A nanobody against a DUF952 domain-containing protein

The binder covers a patch of short helices, loops and strand on a DUF952 domain-containing protein from Beutenbergiaceae. This surface mixes small hydrophobic side chains, acidic residues, a tyrosine and glycines that leave the backbone accessible. All structures and binding effects described here are computed, not measured.

Target: MRGTVWHLALADDWALAQRLGAYAMSTRGARLADVGFVHASSADQVDGVANAFYADLASEGAVALEIDADVLAGEGIACVLEPGDPRDQTSQRFPHVYGEVPVEAVRRALPWRGTLTATLGG

Starting nanobody: QVQLVESGGGSVQAGGSLRLSCAASGSTLSKYAVGWFRQAPGKEREGVAALDWRGGSTYYADSVKGRFTVSLDNAKNTVYLQMNSLKPEDTALYYCAAGRAYNNLLSRPPAYIYWGQGTQVTVSA

In silico complex, binder last:
Amino acid sequence: MRGTVWHLALADDWALAQRLGAYAMSTRGARLADVGFVHASSADQVDGVANAFYADLASEGAVALEIDADVLAGEGIACVLEPGDPRDQTSQRFPHVYGEVPVEAVRRALPWRGTLTATLGG
Amino acid sequence: QVQLVESGGGSVQAGGSLRLSCAASGSTLSKYAVGWFRQAPGKEREGVAALDWRGGSTYYADSVKGRFTVSLDNAKNTVYLQMNSLKPEDTALYYCAAGRAYNNLLSRPPAYIYWGQGTQVTVSA
């Protein structure tokens, strides 16, 4: 994949990533090392992921990471559009990032404001 | 950008040995998981052997365990696949691949961003 992919991160996980230089969670509470990839979203998928997995968080407990997939490719990190349910090849496809996300690949880290539109507005 | 070039393929009788080489340029292979994959005519591509970049652990498909050995020569930036006790069912096009894979190193080809063009291995009965 090229261009932009999005990831919702817990604020604490993103803070740790900034100290270490790379982000290593797949989905909320699931480590990259256990899952094998960081689960990401296209812009039109972010709100659905937030509603499914982050609806219980207080305001700004999550951060939307804007990830440059071209930077990922330059670091040798594959970003591939794959079925969200591996048992169902017709399920909605999501970007899967096969490696840690370097902080240099994150263009913006925006406090989550309930929707991507609200988050981008500022 | 990493370029991978396989070599060492050929024809051999059953019971023989071959050593495949995967020479890399553009970056050091020690930064990556390196996998060997193969595809026989009419079959799915399958993982054969792999090296984990972080700990140097090796992984093998059950069908080749004990017969094949994967190794890395850092000085030559080259990964080898030593294939002993070859069987006709080992006949395939063999690919070298590199990426930042974390687990399931033999079963996740999409985790490998760089691929060689392949080298043919033919084992006659």
């Amino acid at each position: 994949m090229r261009g932009t992919v999005w990831h919702l991160a817990l604020a604490d996980d993103w803070a740790l990533a900034q100290r270490l230089g790379a982000y290593a969670m797949s989905t909320r509470g699931a480590r990259l090392a256990d899952v094998g990839f960081v689960h990401a979203s296209s812009a039109d998928q972010v709100d659905g992921v937030a509603n499914a997995f982050y609806a219980d968080l207080a305001s700004e407990g999550a951060v939307a990471l804007e990830i440059d997939a071209d930077v990922l490719a330059g670091e040798g990190i594959a970003c591939v559009l794959e079925p969200g349910d591996p048992r169902d090849q017709t399920s909605q496809r999501f970007p899967h990032v096969y490696g840690e996300v370097p902080v240099e690949a994150v263009r913006r880290a925006l406090p989550w404001r309930g929707t991507l539109t609200a988050t981008l507005g500022g | 950008q990493v370029q991978l070039v396989e070599s060492g393929g050929g024809s051999v009788q059953a019971g023989g040995s071959l050593r495949l080489s995967c020479a890399a340029s553009g970056s050091t292979l020690s930064k990556y998981a390196v996998g060997w994959f193969r595809q026989a005519p009419g079959k799915e591509r399958e993982g054969v052997a792999a090296l984990d970049w972080r700990g140097g652990s090796t992984y093998y498909a059950d069908s080749v365990k004990g017969r094949f050995t994967v190794s890395l020569d850092n000085a030559k930036n080259t990964v080898y696949l030593q294939m002993n006790s070859l069987k006709p069912e080992d006949t395939a096009l063999y690919y070298c691949a590199a990426g930042r894979a974390y687990n399931n190193l033999l079963s996740r080809p999409p985790a490998y961003i760089y691929w060689g063009q392949g080298t043919q291995v033919t084992v006659s009965a």

Numbering runs sequentially along each chain, not by an antibody scheme, and residues are the binder's unless marked as the target's. The starting interface rests on CDR3, where all swaps fall unless noted. Each candidate is made from the current lead, initially the starting design, and its swaps carry forward only if it takes the lead.

1. Y102F/R108Y. Y102 lies against target L32, A33, G99 and E100, hydrogen-bonding to the last, while R108 bonds to the backbone of target V35 and touches target F37. If these swaps are made, binding is predicted to be poorer. F102 keeps the packing without the bond, Y108 turns to target E82 and Y98, and N103 loses its bond to target D34. The lost hydrogen bonds may outweigh those gained, including new ones from R100 and Y114.

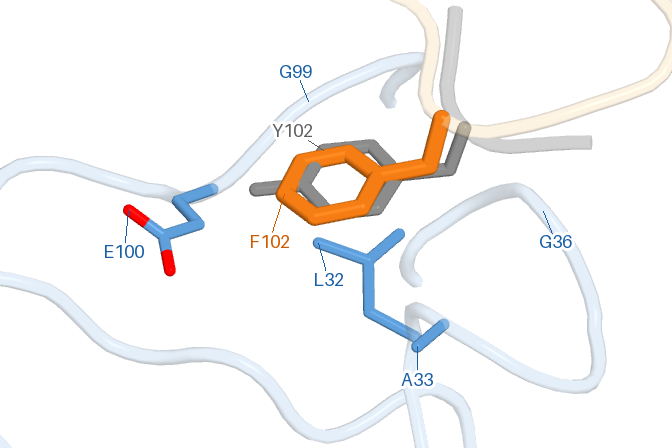
Y102F, old side chain gray and new orange, beside target L32, A33, G99 and E100 in blue. In every panel, a dashed line is a polar contact in that particular model; the text follows the consensus of the predictions, so the two can differ.

2. G99L/R108K/A111P. Binder G99 grazes target G76, R108 holds the backbone of target V35, and A111 rests on target Y98. The computed outcome is a large loss of binding. No reliable pose emerges, so we can only guess that leucine and proline distort the loop or that lysine cannot replace arginine.

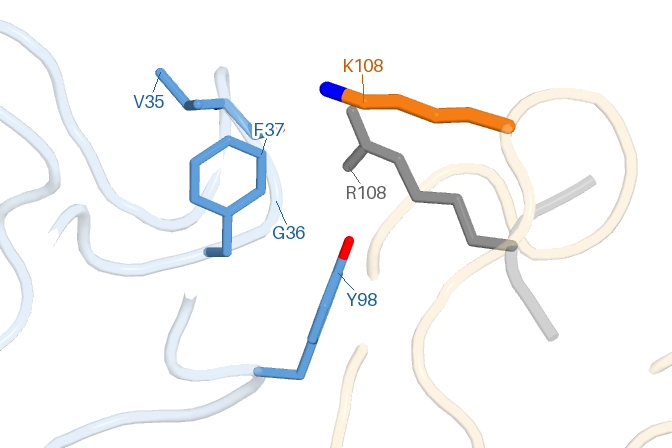
R108K laid onto the earlier pose, near target V35, F37 and Y98.

3. Y102I/R108Y/A111L. Y102 covers the patch around target L32, R108 meets target V35 and F37, and A111 touches target Y98. Applied to the current lead, these swaps strongly disfavor predicted binding. The binder has no dependable placement, so contacts cannot explain the loss.

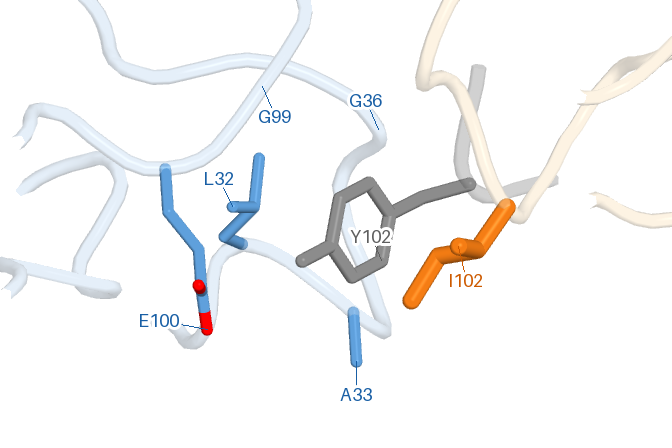
Y102I laid onto the earlier pose, near target L32, A33, G99 and E100.

4. Y102N/N103W. Y102 packs around target L32, and N103 hydrogen-bonds to the backbone of target A33 and D34. With this pair in place, the binder is expected to fall far short of the current lead. Its pose is uncertain; removing a packing ring and a neighboring backbone anchor together plausibly costs too much.

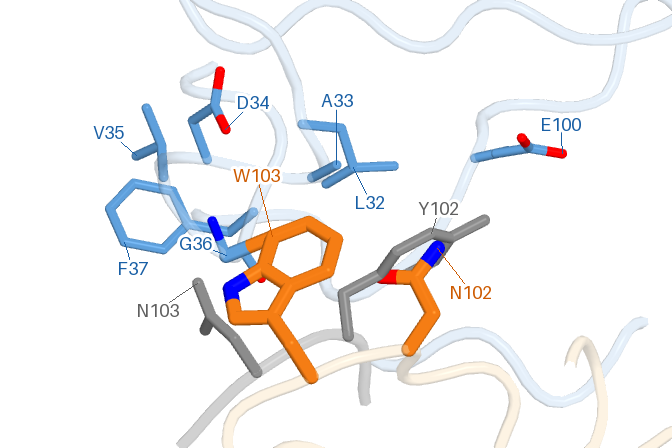
Y102N/N103W with target L32 through F37 and E100.

5. G99S/R108W/I113T. Binder G99 skims target G76, R108 meets target V35 and F37, and I113 spans target A73, G76 and A78. If these swaps are made, predicted binding is much poorer. No convincing complex forms. Tryptophan may be too bulky at 108, but its effect is not isolated.

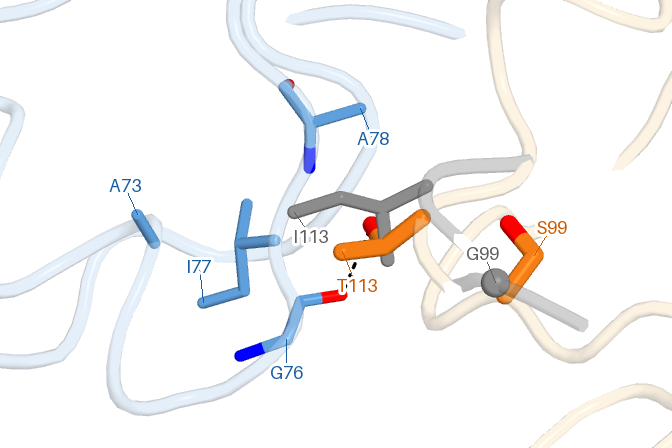
G99S/I113T with target A73, G76, I77 and A78.

6. Y102F/P110V. Y102 packs around target L32 and bonds to target E100, while P110 sits on target V80. The computed outcome is improved binding, and this becomes the current lead. F102 retains all the ring's packing partners, and V110 reaches both target V80 and Y98. The hydroxyl seems dispensable, and the added hydrophobic contact may help, though neither swap is tested alone.

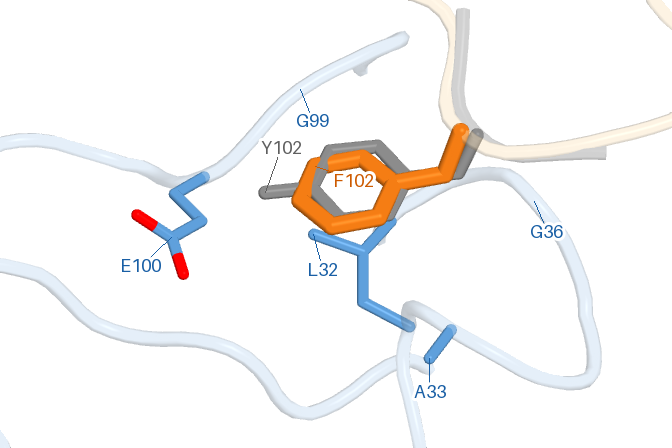
Y102F with target L32, A33, G99 and E100.

7. N104P/I113A. N104 has no lasting contact, while I113 covers target A73, G76 and A78. Applied to the current lead, the pair strongly disfavors modelled binding. P104 only brushes target D34, and A113 gives up target A73. Although L105 and Y114 gain contacts, N103 and R108 lose their bonds to the backbone of target D34 and V35, suggesting that the loop sits less well.

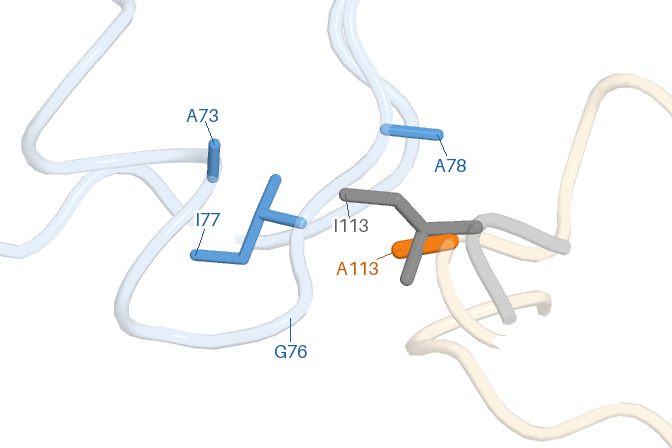
I113A with target A73, G76, I77 and A78.

8. F102V/N103D. F102 contacts target L32, A33, G99 and E100, and N103 bonds to the backbone of target A33 and D34. With these swaps, the binder is predicted to underperform the current lead. V102 touches just target L32 and G36, and D103 makes neither bond. Aspartate lacks asparagine's amide donor, so it probably suits the backbone carbonyls of this acidic patch poorly.

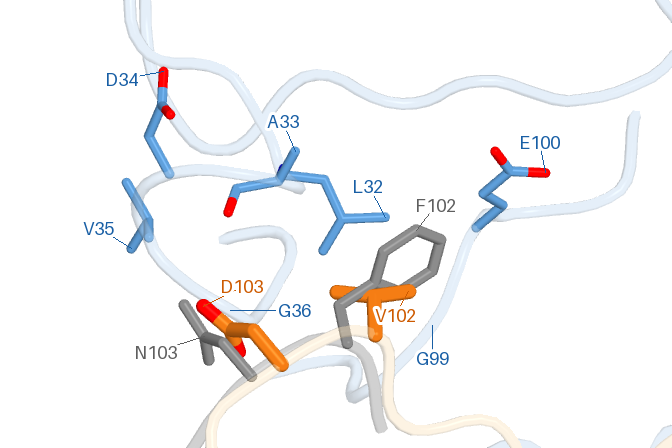
F102V/N103D with target L32 through G36, G99 and E100.

9. Y32G/N103I. Y32, in CDR1, lightly touches target E75 and G76, while N103 anchors to target A33 and D34. If both are swapped, binding is expected to weaken. G32 makes no steady contact, I103 leans on target V35 and G36, and R108 leaves target V35 and F37 for target E82 and Y98. The new contacts may not repay the lost backbone bonds, and glycine could also loosen CDR1.

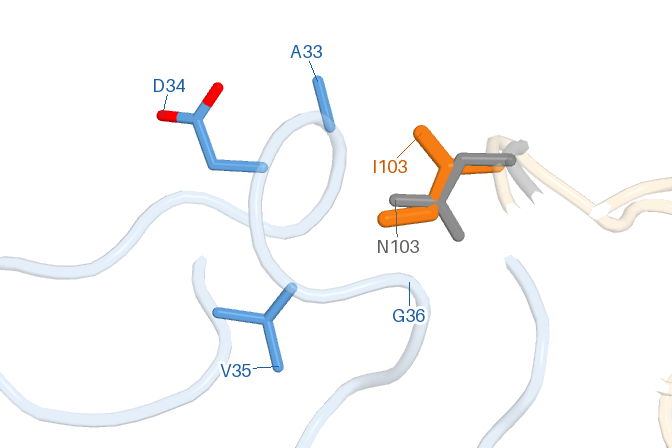
N103I with target A33 through G36.

10. S57T/F102V/I113A. S57, in CDR2, has no steady contact; F102 covers target L32, A33, G99 and E100; I113 spans target A73, G76 and A78. The predicted outcome is better binding, giving a new current lead. T57 stays out of contact, V102 meets target L32 and G36, A113 keeps target G76 and A78, and V110 leaves target V80. R100 and Y114 now both hydrogen-bond to the backbone of target G76, so smaller side chains may let the loop settle closer. F102V and I113A each appeared in a losing candidate, so their companions evidently matter.

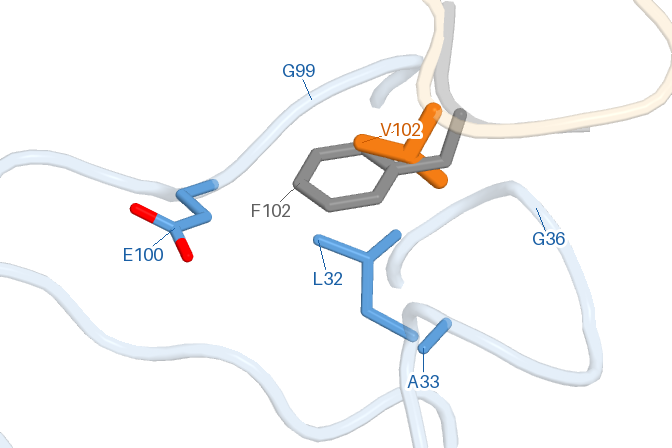
F102V with target L32, A33, G36, G99 and E100.

11. V102K/N103T/R108E. V102 touches target L32 and G36, while N103 and R108 hold the target backbone from A33 to V35. Applied to the current lead, these swaps heavily disfavor predicted binding. The binder adopts another pose, with salt bridges from K102 to target E104 and from E108 to target R19. The altered charges probably fit the original site badly.

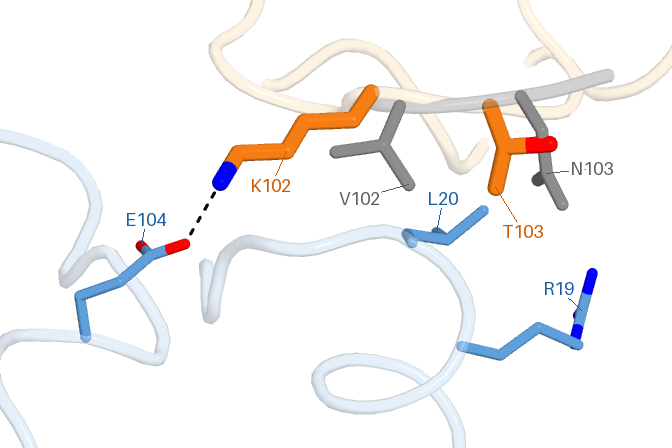
V102K/N103T near target R19, L20 and E104, with the old binder laid onto the new pose.

12. N104P/L105A. Neither N104 nor L105 touches the target consistently. With both swaps in place, the binder is predicted to outperform the current lead, and replaces it. P104 lies along target D34, V35 and G36, and A105 meets target G36 and Y98. N103 gives up both backbone bonds, but R108 gains a salt bridge to target E82 and a hydrogen bond to target Y98. Given candidate 7, proline may need a small neighbor to fit, although the backgrounds differ elsewhere too.

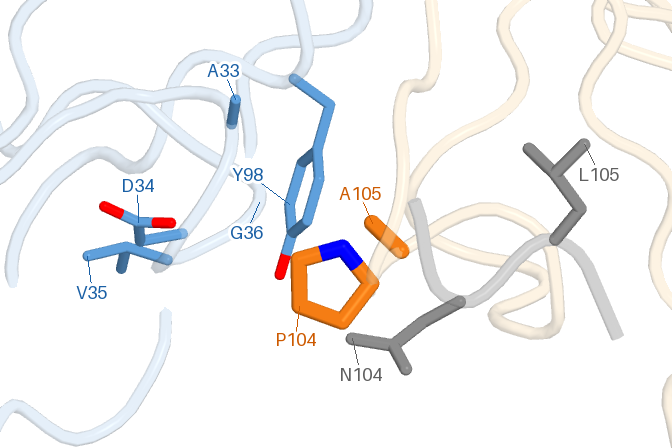
N104P/L105A with target A33 through G36 and Y98.

13. Y32N/A111G/A113G. Y32 of CDR1 grazes target E75 and G76, A111 rests on target Y98, and A113 on target G76. The computed outcome is a large drop in binding. N32 has no stable contact and both glycines make only glancing ones, though R54 gains a salt bridge to target E100. Removing the methyl groups likely costs both packing and loop rigidity.

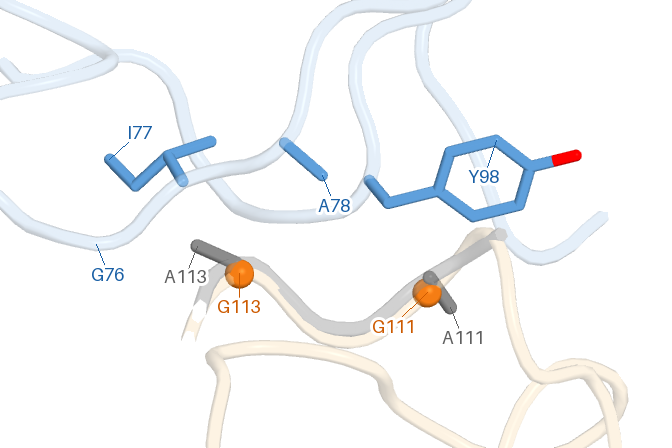
A111G/A113G with target G76, I77, A78 and Y98.

14. N103Y/P104Y. N103 now only skims target L32, A33 and G36, while P104 fits against target D34 through G36. If these swaps are made, binding is expected to be far poorer. Both tyrosines pack, and Y104 bonds to the backbone of target V35, but V102 and A105 lose their packing. The rings may crowd out their neighbors, and the loop also loses proline's constraint.

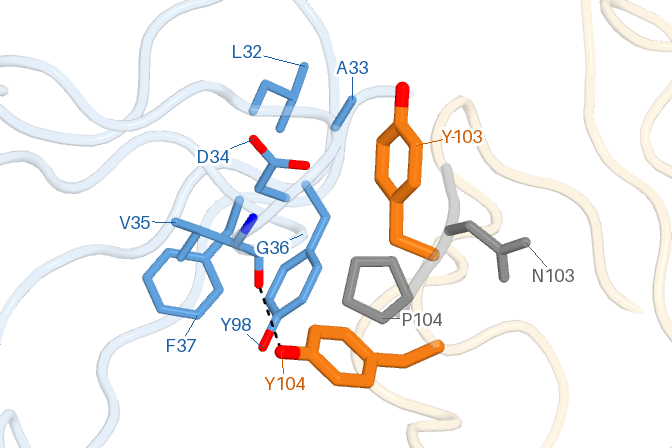
N103Y/P104Y with target L32 through F37 and Y98.

15. A101G/Y114F. A101 scarcely reaches target Y98, and Y114 lies over target G76. Applied to the current lead, the pair sharply disfavors modelled binding. F114 keeps its contact, but R100 loses a bond to the backbone of target E75, and P104 leaves target D34 and V35. Such scattered losses suggest a shifted loop, perhaps from glycine's flexibility, though the missing hydroxyl could contribute.

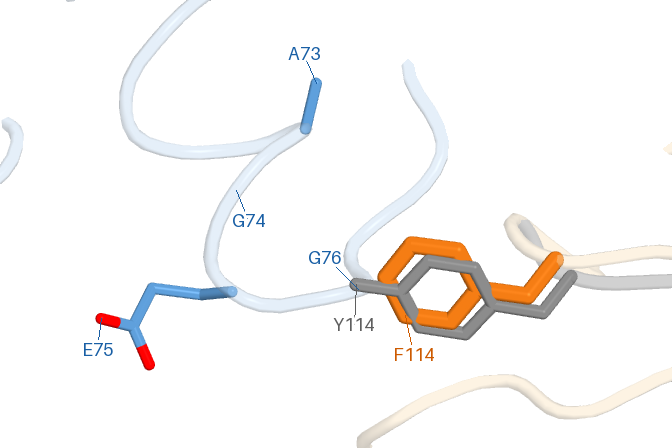
Y114F with target A73 through G76.

16. A101G/R108W. A101 brushes target Y98, while R108 pairs with target E82 and bonds to target Y98. With these swaps, the binder is predicted to trail the current lead by a wide margin. There is no trustworthy pose. Tryptophan cannot form the salt bridge, and glycine may again slacken the loop.

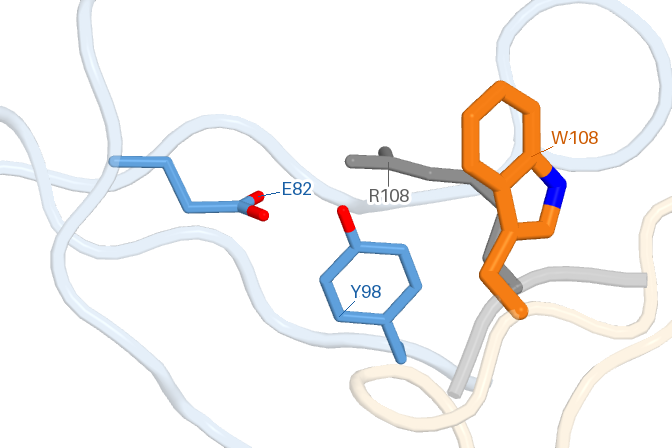
R108W with target E82 and Y98.

The best design is candidate 12, which carries S57T/Y102V/N104P/L105A/P110V/I113A. It is predicted to bind far better than the starting design, with a confidently modelled interface.

Final nanobody: QVQLVESGGGSVQAGGSLRLSCAASGSTLSKYAVGWFRQAPGKEREGVAALDWRGGTTYYADSVKGRFTVSLDNAKNTVYLQMNSLKPEDTALYYCAAGRAVNPALSRPVAYAYWGQGTQVTVSA

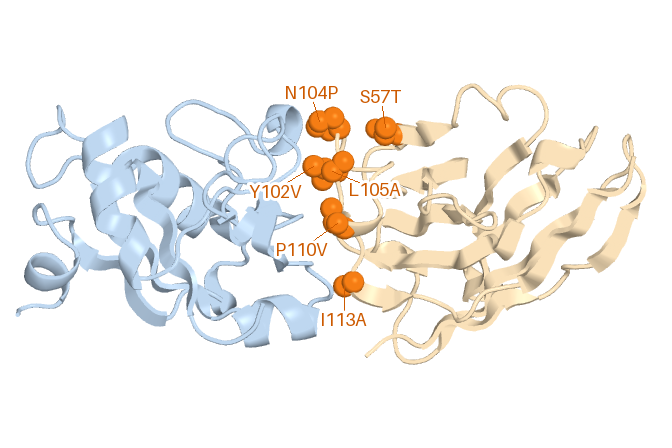
The final complex, target pale blue and binder pale orange, with side chains that differ from the start as orange spheres.

The predictions favor a CDR3 that lays compact side chains close to this target's backbone. V102, P104 and A105 cover the target stretch from L32 to G36, while A105, V110 and A111 gather around target Y98, and A113 and Y114 rest on target G76. Two arginines supply the polar anchors: R100 pairs with target E75 and bonds to the backbone there and at target G76, and R108 engages target E82 and Y98.

Every candidate that replaces R108 or N103, puts asparagine or lysine at 102, or introduces glycine at 101, 111 or 113 is predicted to bind worse, as is the one with aromatic rings at both 103 and 104. Since the swaps always come in groups, these preferences apply to combinations: the predictions favor keeping the arginines, fitting small hydrophobic neighbors together, and avoiding added bulk or slack in the loop.